User: The target is antibiotic biosynthesis monooxygenase from Roseobacteraceae: MAVLVIAELKTAYERRDTLLEFVQTLAAHSRAEPGCLSYRPMLDVDQAGTIVIVEKWQSAAALEAHGQTAHMADFKAELGGVEVSIETFDIANPS

The starting antibody Fv, numbered sequentially along each chain, is: VH: QVQLQESGPGLVKPSETLSLTCSISGVSVSSLLWSWIRQSPGKGLEWIGYITRSRRTFYNPSLKSRLTISVDTSKNQFSLKITSVTAADTAVYYCASPSPEPGDGFAYWGQGTPVTVSS VL: EIVLTQSPATLSVSPGGRASLSCRASQSIFIDLSWYQQKPGQAPRLVIYGTSNRATDISPRFSGSRSGTDFNLTISRMQSGDFAVYFCQQFLVAPLTFGQGTKLEIK

Co-folded model of the target and the binder:
């Protein structure tokens, strides 16, 4: 069962560009992981300080392995003051 | 092997500044995230703040205006200052760090140093 | 801030028995929860990180699990060295927060 993740990162607008640099580094490493089907950071057009990351993972096990990587640890350490919201959804494999 | 050791005065007068140092061996102070954590009598553990590998500092909002965490690479140390201390700052203070391996959790701890704020 | 609520406050278990300690997060923290053991006069010791991974030199008698925002630490075949206070801690985002502790004592 593939997994869809929607992560919202809300910060003050003046801090958004710094956070985006960390998100872009995270995305590059995450795309190279086994089981990462896609990893798409996006800017919210209506909420200037909000970055949304839409992720697809081959399995829950792949997502859990992602959560234990060094690049996730490095990224999470820089999130102080950022409001984090994470939703996960099991999805049928695309055909 | 990574080892951490706290040092500093055990007694600090109210309104003065608490200053602590954590000496690090077995790894460069520049290579890990470093955190201060305290434990008061009858309370659980309280995170004070940390400095990341990118050298950004993050502080507990309840203490933020009074805190400074800094690094001294020449001595392989990092430090904590808390200004304007009160009896509420009486605690055992620990320095701590996650493992250099992947995974989140404070794998390395100093032995702890008790600090009392008293007239 | 993310609040971690541990239960029970005190758990009495006979040697050789099985202990189950609970930690509930106030919001989703995914898998980013650690467990620490602390004996009197000592620093905390990391037992479990990332919900279910044992730290270095931790007995396989210790295991961690998650259901949503509910996390459990299970200790099987309790030995004398396992009686201590246990804390959970979230490592998702600063400010990092700890549970208030569960004292695991001999019955």
């Amino acid at each position: 069962m593939a997994v869809l993740v929607i992560a919202e990162l809300k910060t003050a607008y003046e801090r958004r560009d710094t956070l985006l640099e960390f998100v872009q580094t995270l995305a590059a490493h995450s795309r190279a992981e086994p089981g990462c089907l896609s990893y798409r950071p996006m800017l919210d057009v209506d909420q200037a300080g909000t970055i949304v990351i839409v992720e697809k993972w081959q399995s829950a096990a792949a997502l859990e392995a992602h959560g234990q990587t060094a690049h996730m640890a490095d990224f999470k350490a820089e999130l102080g003051g950022v409001e984090v919201s994470i939703e996960t959804f099991d999805i049928a494999n695309p055909s | 092997q990574v080892q951490l050791q706290e040092s500093g005065p055990g007694l600090v007068k109210p309104s003065e500044t608490l200053s602590l140092t954590c000496s690090i061996s077995g790894v460069s102070v520049s290579s890990l995230l470093w955190s201060w954590i305290r434990q008061s009598p009858g309370k659980g553990l309280e995170w004070i703040g940390y400095i990341t590998r990118s050298r950004r500092t993050f502080y507990n909002p309840s203490l933020k205006s009074r805190l400074t965490i800094s690094v001294d690479t020449s001595k392989n140390q990092f430090s904590l200052k808390i200004t304007s201390v009160t009896a509420a700052d009486t605690a055992v203070y620990y320095c701590a760090s996650p493992s250099p391996e992947p995974g989140d959790g404070f794998a390395y701890w100093g032995q702890g140093t008790p600090v009392t704020v008293s007239s | 801030e993310i609040v971690l609520t541990q239960s029970p406050a005190t758990l009495s278990v006979s040697p050789g028995g099985r202990a189950s300690l609970s930690c509930r997060a106030s919001q989703s923290i995914f898998i980013d929860l650690s467990w620490y053991q602390q004996k009197p006069g000592q620093a905390p010791r990391l037992v479990i990180y990332g919900t279910s991974n044992r730290a270095t030199d931790i007995s396989p008698r210790f295991s961690g699990s998650r259901s949503g925002t509910d996390f459990n630490l299970t200790i099987s075949r309790m030995q004398s060295g396992d009686f201590a206070v246990y804390f959970c801690q979230q490592f998702l985002v600063a400010p990092l927060t700890f549970g208030q502790g569960t004292k695991l004592e001999i019955k």

Model: All structures and outcomes here come from computation, with no affinities measured.

User: What does VH E101G do?

Model: It is expected to enhance affinity, and this mutant becomes the current lead. E101, in CDR-H3, has no stable contact with the target, and glycine only grazes target A70. The contacts explain little, though shedding an unpaired negative charge may help.

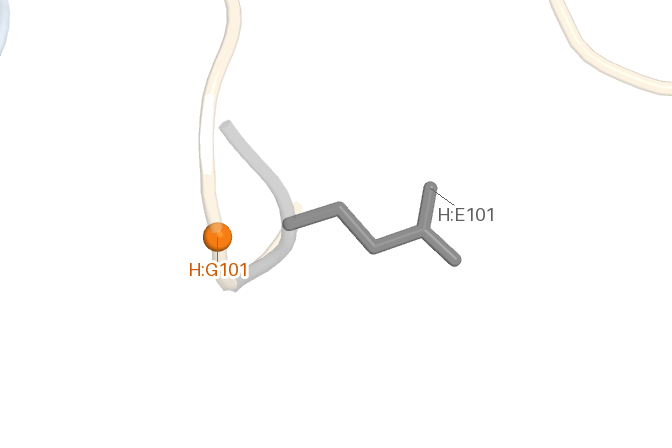
VH E101G, with no target residue near enough to draw; close-ups show old side chains in gray, new ones in orange and target residues in blue. Here and below, any dashes link polar atoms that lie close in one sampled model; the text goes by what most predictions agree on, which may be fewer bonds.

User: And VL D32Y, in CDR-L1?

Model: Predicted affinity rises, so the swap is carried forward. Aspartate forms a salt bridge with target K76. Tyrosine gives that up but still lies against K76, and also reaches target G67, hydrogen-bonding to its backbone. VL L92 gains contact with target V84 too. A ring covering the exposed helix surface at glycine seems worth more than the charge pair.

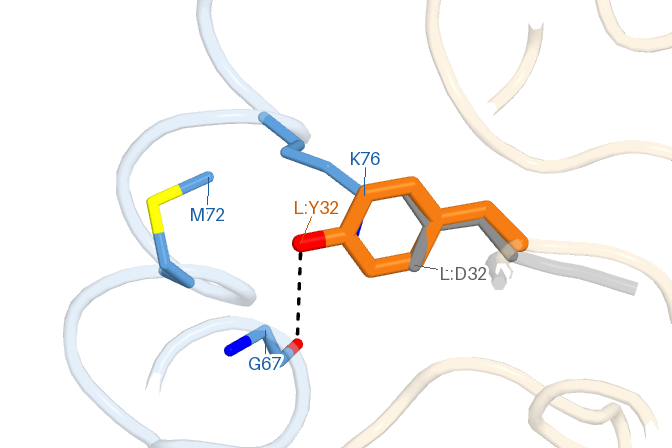
VL D32Y with target G67, M72 and K76.

User: How does VL A94V fare?

Model: It is expected to reduce affinity sharply. In CDR-L3, alanine just brushes target G80 and G81, whereas valine presses against G80. VL I31 loses target Q68 while VL F30 picks up target T88, suggesting that extra bulk against this loop shifts the antibody's seating.

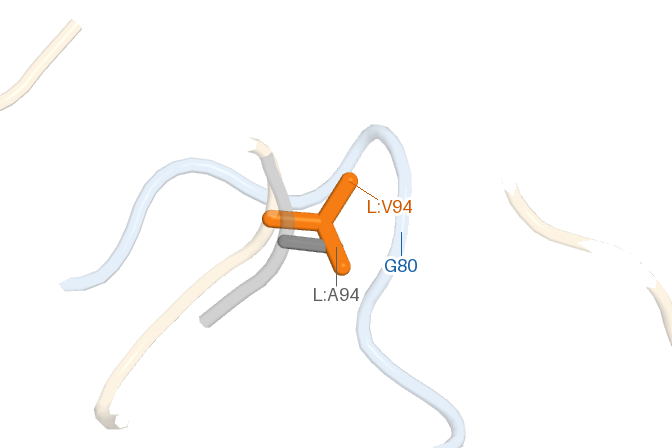
VL A94V with target G80.

User: What about VH F58K together with VL L92D?

Model: Affinity is expected to fall steeply, and the complex cannot be modelled with confidence. In the current lead, F58 in CDR-H2 rests on target E78 and G80, and L92 in CDR-L3 meets target V84. Both swaps put charge in place of a nonpolar contact, and either could be responsible.

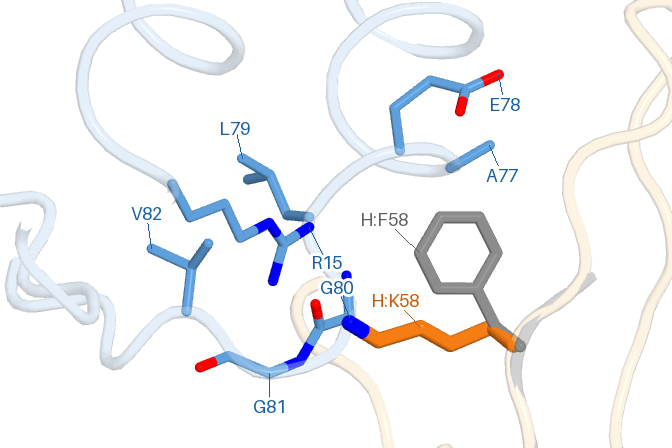
VH F58K overlaid on the earlier design's pose, with target R15, A77, E78, L79, G80, G81 and V82.

User: Suppose VH F58L is paired with VH D104E?

Model: A large reduction in affinity is predicted, again without a reliable binding arrangement. Leucine lacks the flat ring that covers target E78 and G80, while the longer glutamate might disturb the salt bridge from CDR-H3 to target K76. Their effects cannot be separated.

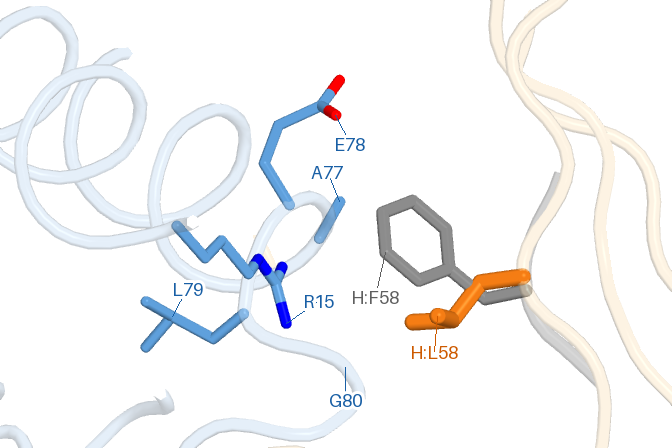
VH F58L overlaid on the earlier design's pose, with target R15, A77, E78, L79 and G80.

User: What happens with VL N53Q?

Model: Expected affinity is about the same, so the current lead stays. Asparagine in CDR-L2 hydrogen-bonds to target Q68, while glutamine only skims target E64 and Q68. That bond apparently contributes little.

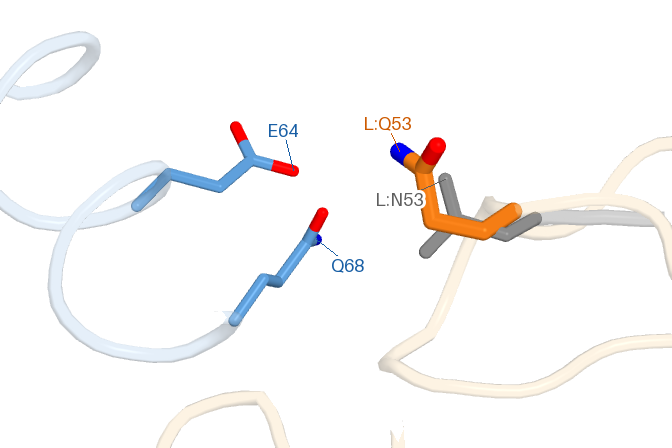
VL N53Q with target E64 and Q68.

User: And VH F58W with VL Y32T?

Model: This pair is expected to reduce affinity greatly, and its placement on the target is uncertain. Threonine is probably too short to replace tyrosine against target G67 and K76, and tryptophan may crowd target E78 and G80. Neither swap can be singled out.

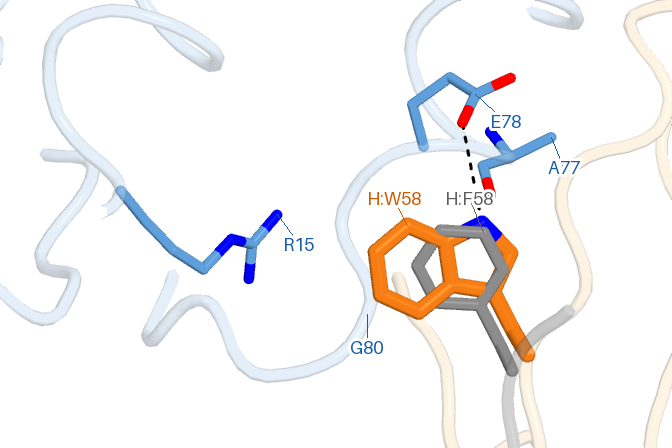
VH F58W with target R15, A77, E78 and G80.

User: What does VL F30D change?

Model: Predicted affinity drops a long way. The CDR-L1 phenylalanine sits against target L63, but aspartate loses that contact and merely grazes target I86. Its neighbors suffer too: VL I31 loses target Q68, and VL Y32 loses its hydrogen bond to target G67. A short, charged group seems a poor match for this hydrophobic patch.

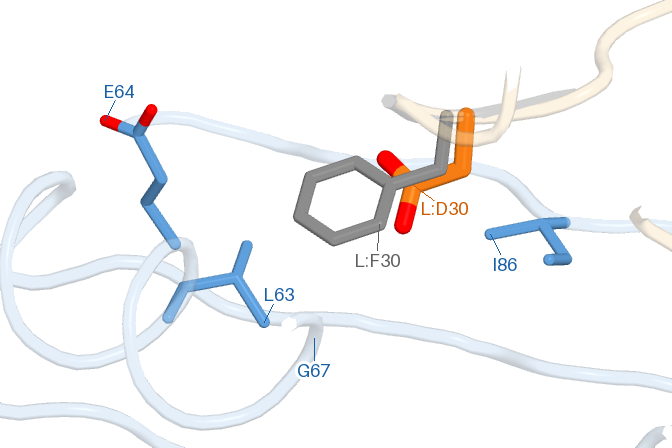
VL F30D with target L63, E64, G67 and I86.

User: How about VL V93T?

Model: The swap is expected to reduce affinity. In the current lead, this CDR-L3 valine nestles against target L79 and V84. Threonine keeps V84 but trades the L79 packing for a hydrogen bond to its backbone. The shapes are similar, so the site likely prefers a methyl to a hydroxyl, which is costly to strip of water.

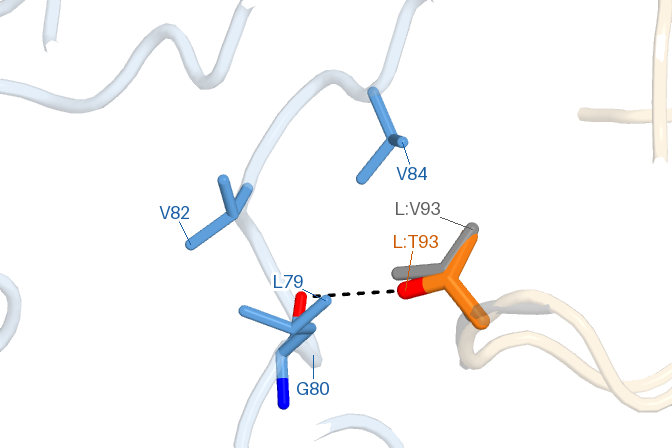
VL V93T with target L79, G80, V82 and V84.

User: What if VH G101K and VL N53I come together?

Model: Affinity is expected to hold steady, and neither swap is kept. Lysine loses glycine's faint contacts with target A70 and A73. Isoleucine leans on target Q68 in place of the hydrogen bond, and VL F91 gains a backbone hydrogen bond to target K76. Unless the effects cancel, VH 101 need not be small, which fits the idea that losing glutamate is what helps there.

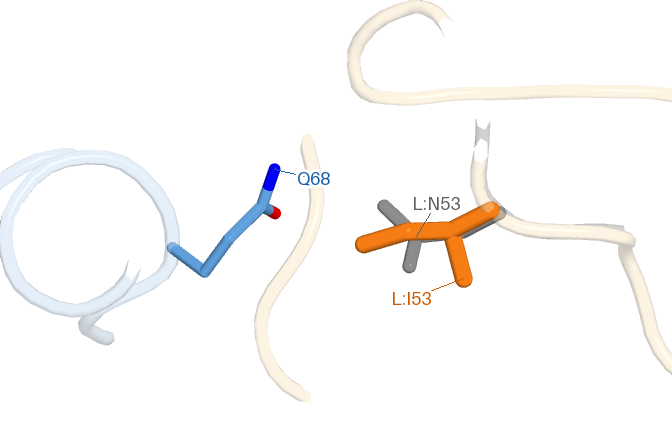
VL N53I with target Q68.

User: What about VL L92A?

Model: It is expected to reduce affinity severely, leaving no dependable model of the complex. Alanine probably cannot reach target V84 as leucine does. This lone swap points to L92 as an anchor, and losing it could also account for the F58K and L92D result.

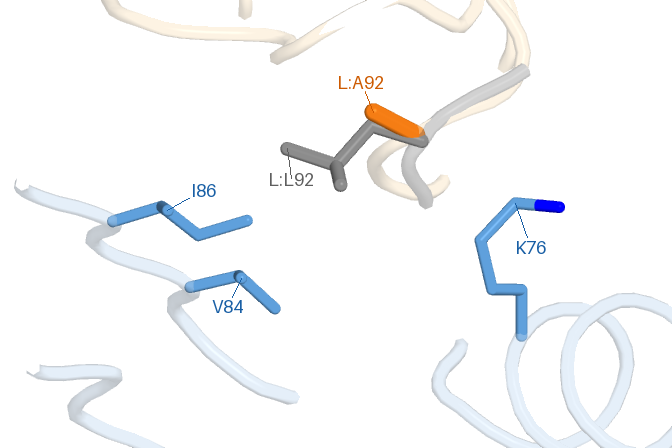
VL L92A overlaid on the earlier design's pose, with target K76, V84 and I86.

User: And VL F30A?

Model: The prediction is much weaker affinity. Like aspartate, alanine loses target L63 and scarcely reaches target I86, and VL I31 again loses target Q68. Since a neutral residue also fares badly, the missing hydrophobic bulk is the likely common cause.

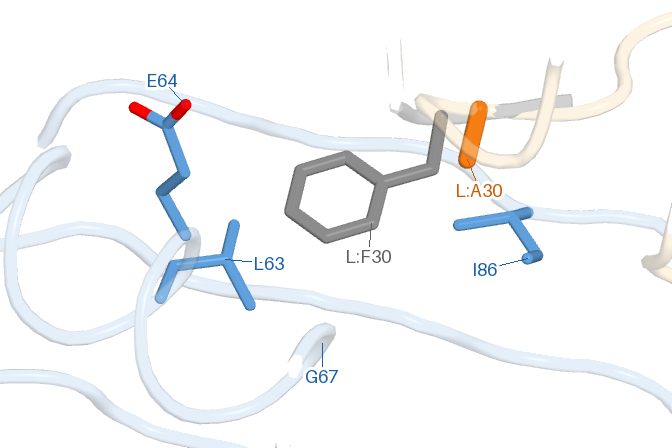
VL F30A with target L63, E64, G67 and I86.

User: How do VH T52S and VH S54K do together?

Model: They are expected to enhance affinity, and both join the current lead. In CDR-H2, S52 keeps threonine's hydrogen bond to target E78 but loses its packing against A77 and E78. K54 exchanges serine's hydrogen bond to E78 for contact along target F22 and E78. Its long chain may cover the ring while its charge suits the nearby acid, but the credit belongs to the pair.

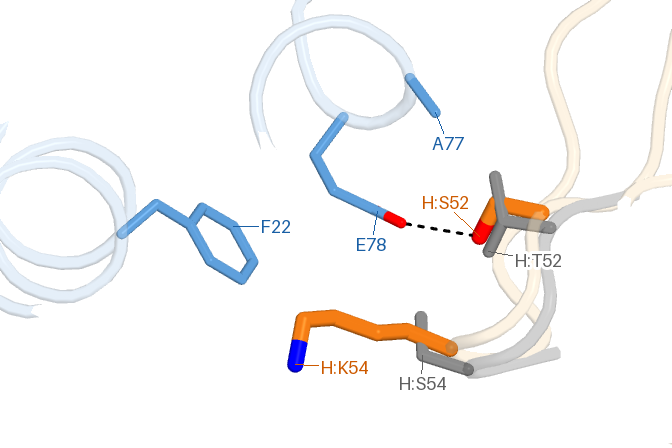
VH T52S and S54K with target F22, A77 and E78.

User: What does VH P102T do?

Model: Little changes in predicted affinity, and the current lead stands. The CDR-H3 proline rests against target Q68 and T69, whereas threonine makes no lasting contact. New contacts may compensate: VL I31 meets target E64, VL F91 meets target A77, and the VL G50 backbone hydrogen-bonds to target Q68.

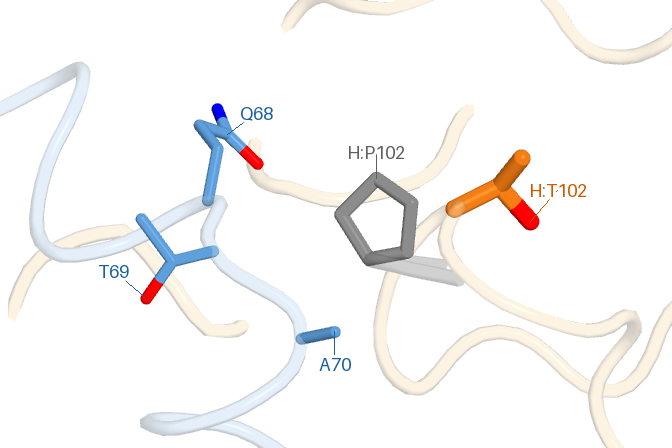
VH P102T with target Q68, T69 and A70.

User: And VH P102I?

Model: It too is expected to leave affinity roughly unchanged, and is not adopted. Isoleucine loses proline's contacts, and both the VH D104 salt bridge to target K76 and the VL N53 hydrogen bond to target Q68 disappear. The contacts do not explain the even result, though it suggests these interactions are dispensable.

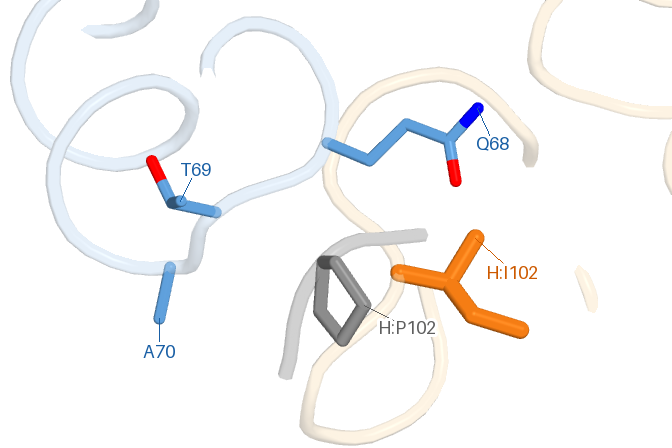
VH P102I with target Q68, T69 and A70.

User: Which design comes out best?

Model: The mutant carrying VH T52S, S54K and E101G with VL D32Y. Its interface is confidently modelled, and it is expected to bind far more strongly than the start.

Its sequence is: VH: QVQLQESGPGLVKPSETLSLTCSISGVSVSSLLWSWIRQSPGKGLEWIGYISRKRRTFYNPSLKSRLTISVDTSKNQFSLKITSVTAADTAVYYCASPSPGPGDGFAYWGQGTPVTVSS VL: EIVLTQSPATLSVSPGGRASLSCRASQSIFIYLSWYQQKPGQAPRLVIYGTSNRATDISPRFSGSRSGTDFNLTISRMQSGDFAVYFCQQFLVAPLTFGQGTKLEIK

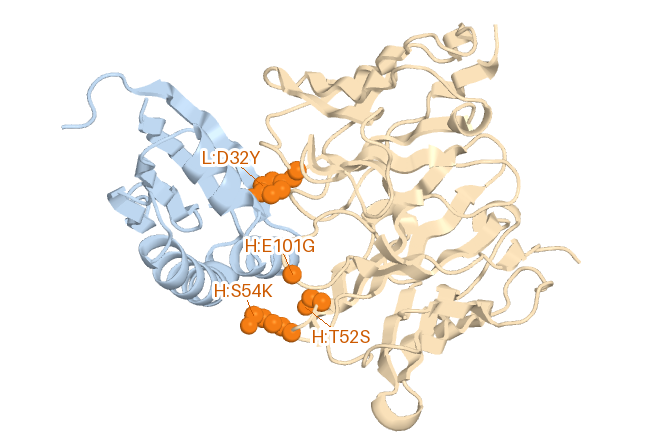
The final complex, with the target pale blue, the binder pale orange and side chains that differ from the start as orange spheres.

User: What does this target want from a binder?

Model: The predictions favor hydrophobic coverage from VL: a large ring at 30 against target L63, leucine at 92 against target V84, and valine at 93 against target L79 and V84. At VL 32, they prefer tyrosine spanning target G67 and K76 over a salt-bridging aspartate.

In VH, they favor S52 and K54 together around target E78 and F22. Alongside, R56 pairs with target E78, R53 pairs with target D74, and Y50 meets target A77, though none of these is varied. F58 is prudent to keep, but its replacements all come with a second swap. VL 53 and VH 102 appear tolerant.

The predictions argue against shrinking VL 30 or 92, making VL 93 polar, enlarging VL A94 beside target G80, or restoring glutamate at VH 101.